# Side-chain preferences of a nanobody against a nuclear transport factor 2 family protein

Target, a Bacillaceae nuclear transport factor 2 family protein (possibly a single domain): MDTIQEVLDQYYKSWNEGFKSKNGDDIRKYLSKSFIGFWGNSNLNHPEQYDYHYDINAVLQQYDENTEMTLEPLSITERNNGDEHIILGTKVSIINGSPAYAKCMFIWRREENNWKLLREFIEIEK

Starting nanobody: QVQLQESGGGLVQAGGSLRLSCAASGTILSDYNTGWYRQAPGKERELVASILFTGITNYADSVKGRFTISRDNAKNTVYLQMNSLKPEDTAVYYCAVLRGFPYGGSSGSSYWGQGTQVTVSS

Predicted complex (target, then binder):
Amino acid sequence: MDTIQEVLDQYYKSWNEGFKSKNGDDIRKYLSKSFIGFWGNSNLNHPEQYDYHYDINAVLQQYDENTEMTLEPLSITERNNGDEHIILGTKVSIINGSPAYAKCMFIWRREENNWKLLREFIEIEK
Amino acid sequence: QVQLQESGGGLVQAGGSLRLSCAASGTILSDYNTGWYRQAPGKERELVASILFTGITNYADSVKGRFTISRDNAKNTVYLQMNSLKPEDTAVYYCAVLRGFPYGGSSGSSYWGQGTQVTVSS
Repeated sequence: MDTIQEVLDQYYKSWNEGFKSKNGDDIRKYLSKSFIGFWGNSNLNHPEQYDYHYDINAVLQQYDENTEMTLEPLSITERNNGDEHIILGTKVSIINGSPAYAKCMFIWRREENNWKLLREFIEIEK
Repeated sequence: QVQLQESGGGLVQAGGSLRLSCAASGTILSDYNTGWYRQAPGKERELVASILFTGITNYADSVKGRFTISRDNAKNTVYLQMNSLKPEDTAVYYCAVLRGFPYGGSSGSSYWGQGTQVTVSS
């Protein structure tokens, strides 16, 4: 079973490959069937919510093939007897050579010998 | 309630120009990604150009160098300047605001205009 750091690297690689292929099937494999995500910024009173079925292909289509996304973790905290990781960090996206930042929280959970993304909260920096 | 009002479509000869406009109410366009999409008969809807909440722009390869997307935040309006038009650009053009996700959203969170027809004659 891969470590959480190895899975994070593979997950963001799957996004970076997805920006080229415009196919999100390899990305969706990392999502728990119970996945729920939240997106917001300081202008929104209520974050937007999405789930396992969100249209990853539509997301990929908005960006050019040279888009790169990485995560800079601030902390990784274990819980639930090592079956879950809580990750705080900054998502960095390089889009057409310019950086975009988001403060993020993620929960990854062990499901049948795999790490799956269970929760994400993304706060866009302006 | 979010409403998108598209204008500027029409019939134009090849090599000509058109400017599409998308005026929004009920949302602030600069907080979201906004895109122009097009759909020709019998084809899937495709992204033509996008302007991100950061102001960064992206284009489909088929329109690079010919089309320019821009946003006027004061008018809460997004534009698509289409130059050197080709018959292959003939399609219904849709403006979309992708709410609920900064890189795009679920189809249930996105808002679309009604579409405007662009027809390029040879």

The target site combines strand residues (W39, E48, I95, I124), helix residues (V59, Q62) and loop residues (N43, L44, Y63, K126), and all three binder CDRs touch it. All structures and binding effects here are predicted by computation, not measured.

Numbering is sequential along each chain, not an antibody scheme. Substituted residues belong to the binder and their contact partners to the target. Each design is built on, and compared with, the running best.

## 1. N58K

N58 in CDR2 only grazes target Q62, Y63, D64 and I95. With lysine, the design ranks far higher and becomes the running best. K58 is also peripheral, so its own contacts do not explain the gain. The pose shifts: binder D31 gains a hydrogen bond to N41, and binder F53 reaches I95 and A100.

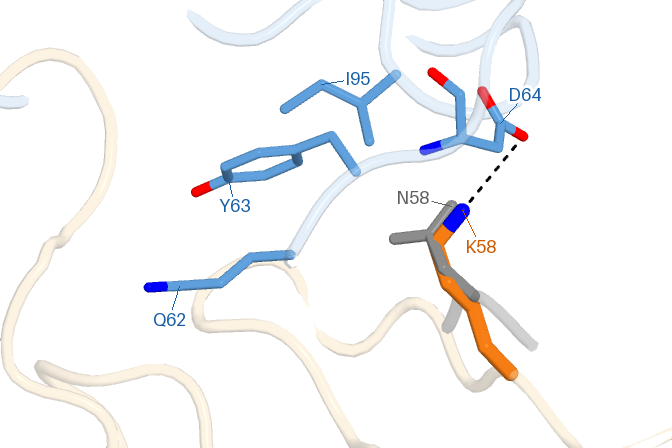
N58K beside target Q62, Y63, D64 and I95, with the old side chain gray, the new one orange and target residues blue. Dashes in these pictures mark polar contacts in a single prediction; the description keeps to bonds found in a majority of the models.

## 2. I28T, Y32R, F53W

In CDR1, I28 brushes N43, while Y32 lies against W39 and hydrogen-bonds to E48. F53 in CDR2 covers I95, A100 and I124. The combination ranks lower. T28 has no lasting contact, R32 forms a salt bridge with E48, and W53 trades I124 for Y63. Lost CDR3 backbone bonds to W39 and Q49 may contribute.

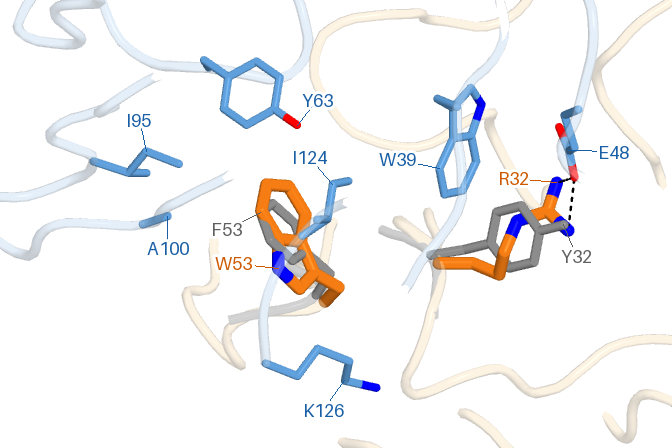
F53W and Y32R with target W39, E48, Y63, I95 and I124.

## 3. D31Y

D31 in CDR1 hydrogen-bonds to N41 and rests on L44. Tyrosine here ranks lower. It keeps L44 and engages N43 but gives up N41, suggesting that this polar loop suits a short carboxylate better.

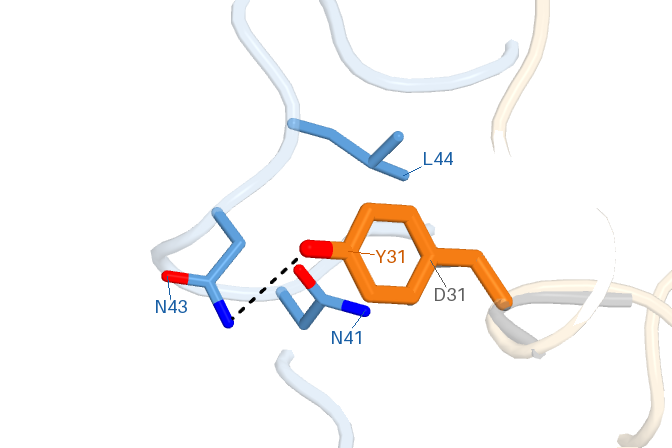
D31Y with target N41, N43 and L44.

## 4. F101W, G105H, S107R

In CDR3, F101 packs against W39 and I124, G105 makes a backbone hydrogen bond to W39, and S107 pairs with the Q49 backbone. This design ranks lower. All three replacements make only glancing contact, so their combined bulk may dislodge the loop.

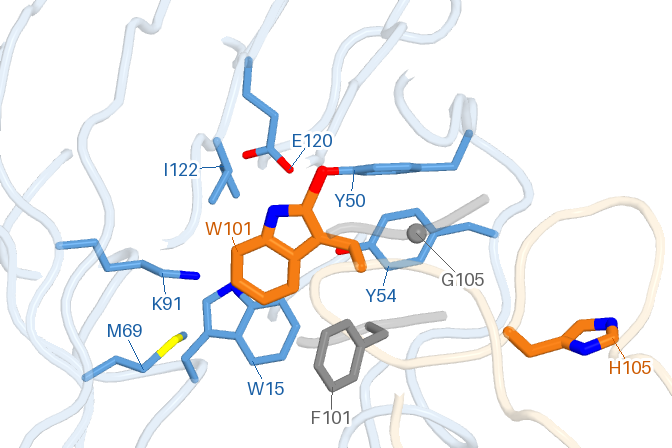
F101W and G105H near target Y50, Y54, K91 and I122, with the old binder overlaid on the new pose.

## 5. K58N, L98Q, G104T

K58 sits at the interface edge. In CDR3, L98 leans on Q62, and G104 lies loosely near W39 and Y50. The result ranks far lower, with no reliable pose to interpret. It reverses the first gain, but the other substitutions may also matter.

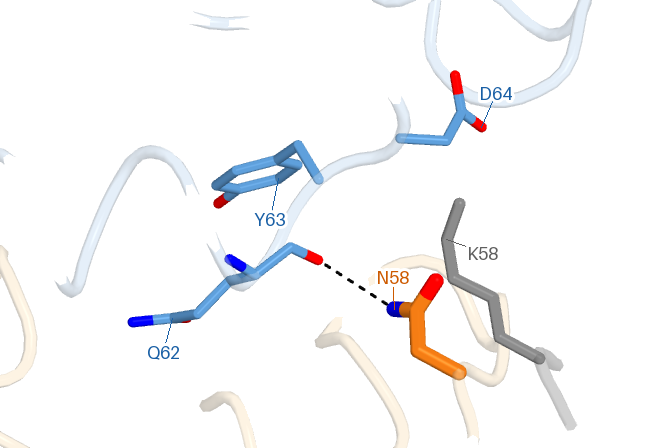
K58N with target Q62, Y63 and D64.

## 6. F53L, I56M, L98H

F53 and I56 of CDR2 share target I95, and L98 meets Q62. Replacing all three ranks far lower. The binder cannot be placed confidently, leaving the cause unresolved.

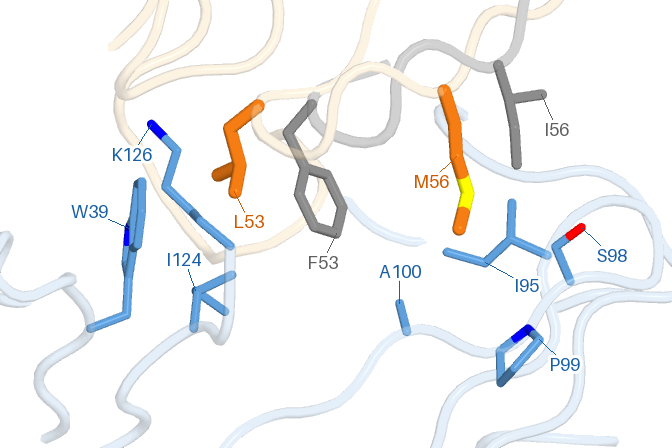
I56M and F53L with target I95, S98, A100 and I124.

## 7. Y103G

Y103 in CDR3 packs against M69, K91, S93, A102 and I122. The glycine design ranks higher and is the new running best. The G103 backbone hydrogen-bonds to K91, binder G100 bonds to Y63, and binder F101 takes over A102 and I122. Removing the ring probably lets the loop settle against the strands.

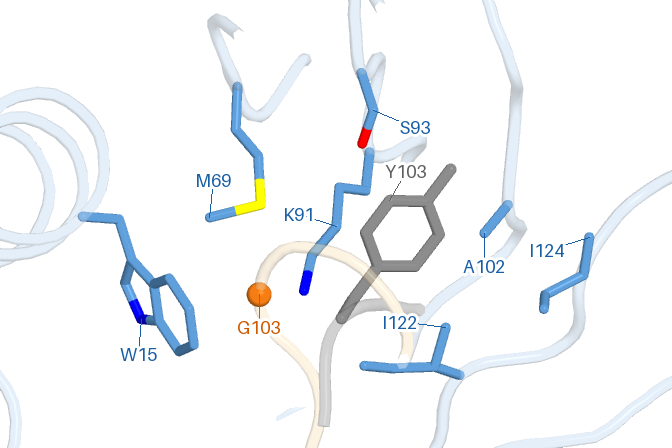
Y103G with target M69, K91, S93, A102 and I122.

## 8. F101W

F101 now contacts W39, A102, I122 and I124. Tryptophan ranks about level, so phenylalanine stays. W101 keeps these partners and adds A100; this largely hydrophobic patch apparently accepts either ring.

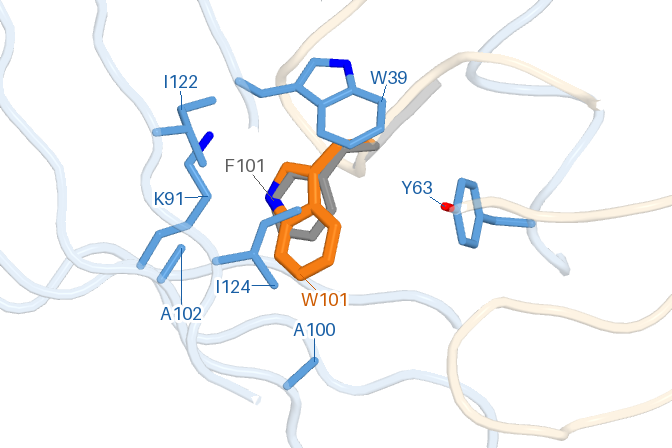
F101W with target W39, A100, A102, I122 and I124.

## 9. Y32L

Y32 touches W39 and both packs against and hydrogen-bonds to E48. With leucine, the design ranks lower. L32 retains W39 but loses E48, plausibly because it lacks tyrosine's reach and hydroxyl.

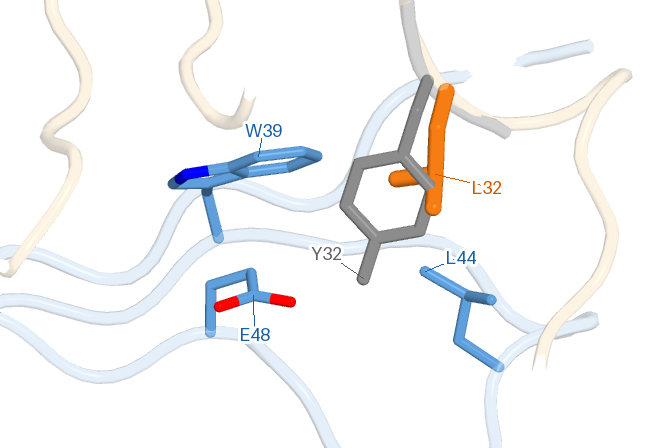
Y32L with target W39, L44 and E48.

## 10. L98F

L98 rests on helix residue Q62. The phenylalanine variant ranks lower. F98 adds A58, but binder F101 leaves W39 and binder G100 switches its backbone bond from Y63 to W39. The larger ring seems to disturb its CDR3 neighbors.

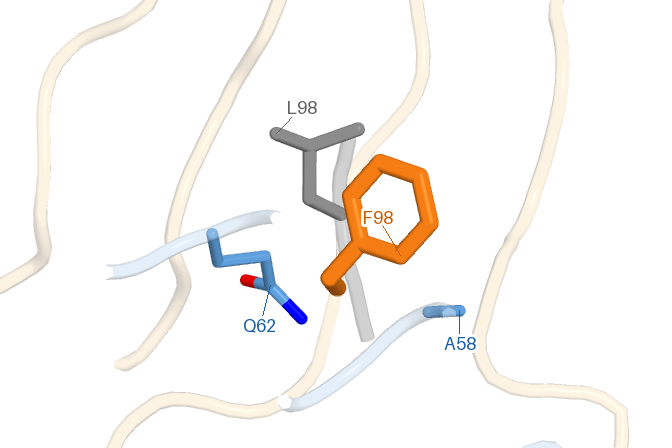
L98F with target A58 and Q62.

## 11. D31Y, L52F, G100L

D31 contacts N41 and L44 and now forms a salt bridge with K126. L52 in CDR2 lies against Y63, to which the G100 backbone hydrogen-bonds. Together the substitutions rank far lower. F52 adds I95 and L100 reaches the helix, but Y31 loses both the hydrogen bond and the salt bridge, a possible part of the cost.

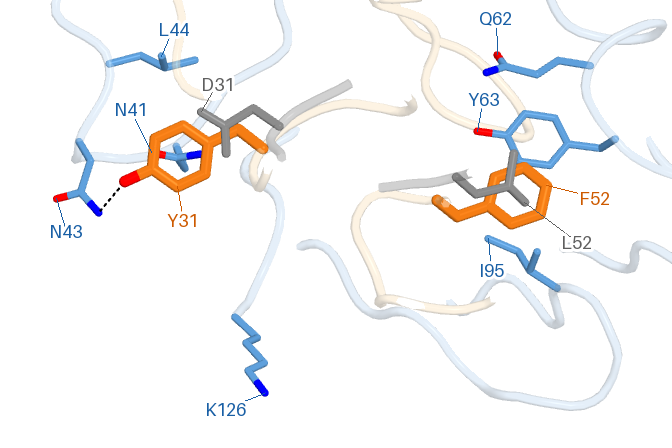
D31Y and L52F with target N41, L44, Y63, I95 and K126.

## 12. N33R

N33 in CDR1 hydrogen-bonds to Q62 and Y63. Arginine ranks far lower. R33 merely skims both, and binder L52 also loses Y63. The long side chain probably cannot reproduce the short amide's bonding geometry.

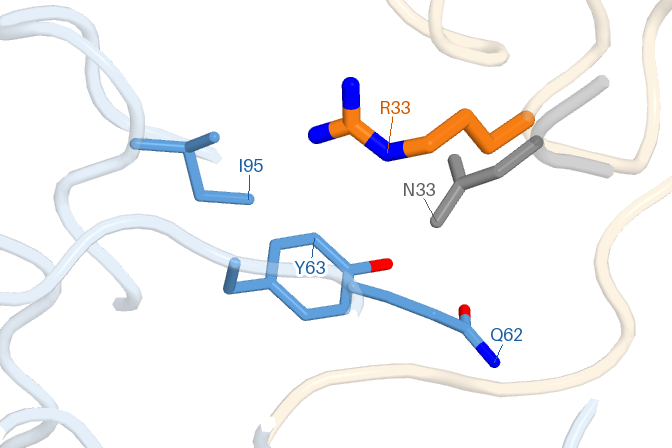
N33R with target Q62, Y63 and I95.

## 13. S107N, G108S, S109F

In CDR3, S107 contacts E48 and Q49, while G108 and S109 have no stable partner. This design ranks higher and takes over as the running best. N107 bonds to the Q49 and D51 backbones and packs on Y50, F109 covers helix residues A58, V59 and Q62, and S108 remains free. Binder P102 replaces G103 as the backbone partner of K91. Either new anchor could account for the gain.

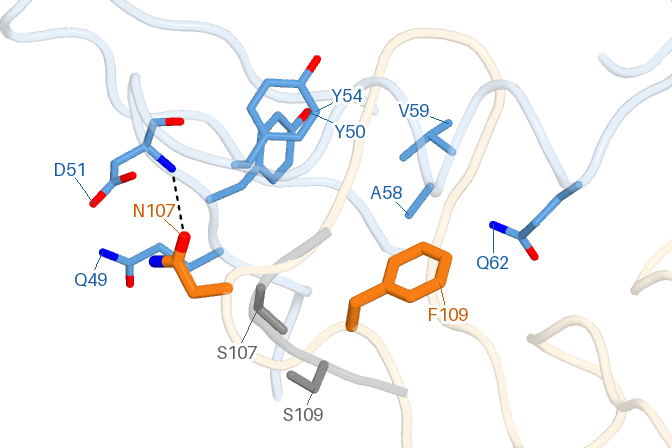
S107N and S109F with target Q49, Y50, D51, A58, V59 and Q62.

## 14. S30R, Y32R, S106M

S30 in CDR1 grazes K126, Y32 contacts W39, L44 and E48, and S106 in CDR3 hydrogen-bonds to E48. The trio ranks far lower. R30 brings positive charge near K126, R32 pairs with E48 but loses L44, and M106 leaves E48 for a backbone bond with D55. Repulsion and lost contacts may both contribute.

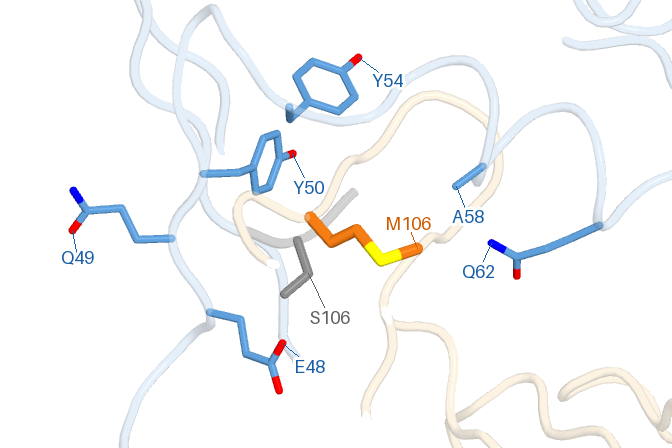
S106M with target E48, Q49, Y50 and Y54.

## 15. G103L

G103 only lightly touches its surroundings, including M69, K91 and I122. Leucine here ranks far lower. L103 packs against M69, K91 and I124 and bonds to K91, but binder F101 loses I122 and binder P102 loses S93. As with tyrosine, a side chain here seems to compete with its neighbors.

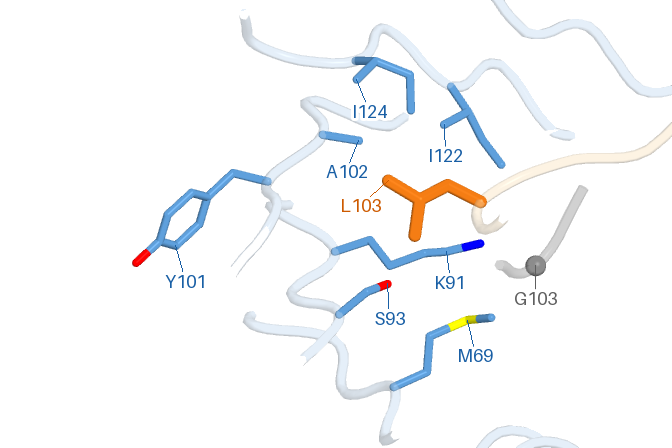
G103L with target M69, K91, S93, I122 and I124.

## 16. Y32R

Y32 spans W39, L44 and E48, hydrogen-bonding to the last. On its own, arginine ranks far lower. R32 keeps W39 and forms a salt bridge with E48, but it and binder D31 lose L44, and binder S106 loses its E48 bond. The charge pair apparently cannot replace tyrosine's blend of packing and hydrogen bonding.

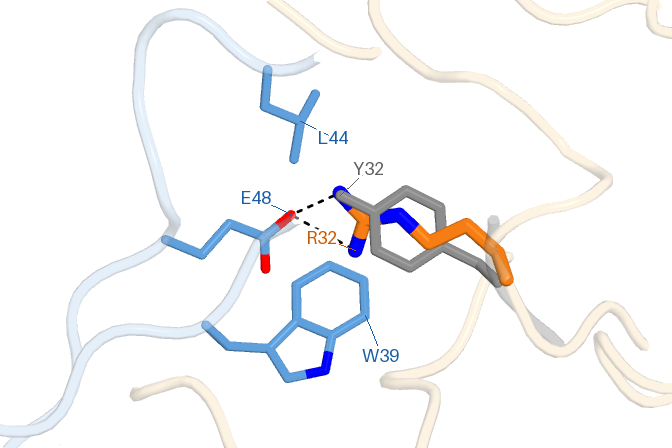
Y32R with target W39, L44 and E48.

## 17. D31H, F101M, P102L

D31 engages N41, L44 and K126. F101 packs against W39, K91, I122 and I124, and the adjacent P102 against Y63, M69, S93 and I95. The design ranks lower. H31 touches only N43, M101 loses K91 and I122, and L102 leaves M69 and S93 while reaching I124. The loss may be shared among them.

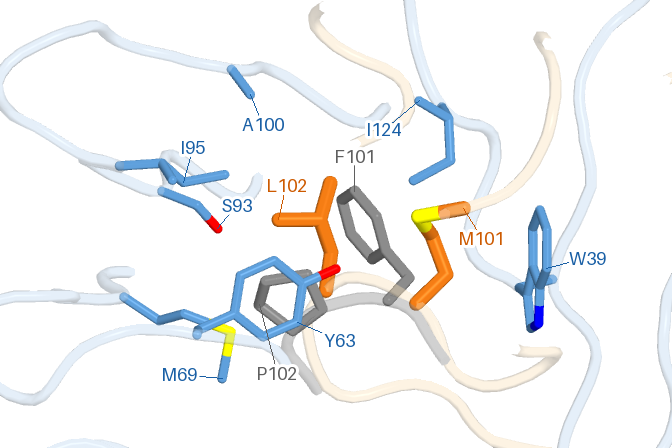
P102L and F101M with target W39, Y63, M69, S93, I95 and I124.

## 18. G100P, P102S, G104A

G100 bonds to Y63, P102 packs between Y63 and the strands, and G104 lightly touches W39 and Y50. This combination ranks far lower. The pose shifts, with P100 and S102 moving onto W39 and A104 grazing Y54 and D55. Changing glycines and prolines together probably reshapes CDR3.

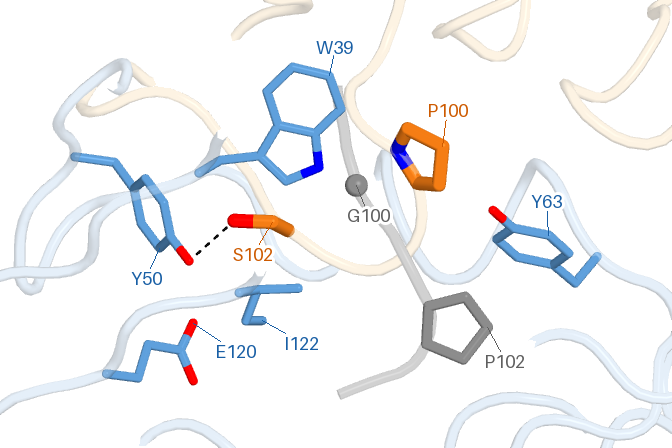
P102S and G100P with target W39, Y50 and Y63, with the old binder overlaid on the new pose.

## Final design

The overall best is design 13, carrying N58K, Y103G, S107N, G108S and S109F. It ranks far higher than the start, and its interface is predicted with confidence.

Final nanobody: QVQLQESGGGLVQAGGSLRLSCAASGTILSDYNTGWYRQAPGKERELVASILFTGITKYADSVKGRFTISRDNAKNTVYLQMNSLKPEDTAVYYCAVLRGFPGGGSNSFSYWGQGTQVTVSS

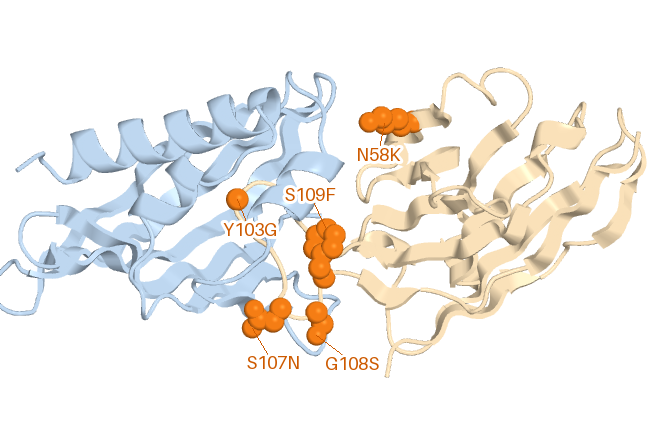
The final complex, with the target pale blue, the binder pale orange and side chains that differ from the start as orange spheres.

## What the predictions favor

In CDR1, the predictions favor short polar residues at binder positions 31 and 33: aspartate for target N41 and K126, and asparagine for Q62 and Y63. Between them, tyrosine 32 suits W39, L44 and E48. In CDR2, lysine is preferred to asparagine at 58 despite little direct contact. Hydrophobic L52, F53 and I56 cover target Y63, I95 and A100, though none is tested alone.

In CDR3, the favored pattern is leucine at 98, an aromatic at 101 against target W39, I122 and I124, and glycine at 103, within a loop that retains its other glycines at 100, 104 and 105 and proline 102. Binder R99 and S106 engage E48. N107 along the Q49–D51 strand and F109 on the helix are supported only as a group with S108.

The predictions argue against arginine at 32 or 33, leucine at 32, and added bulk at 31, 98 or 103. A new contact often fails to help when it displaces those of neighboring residues.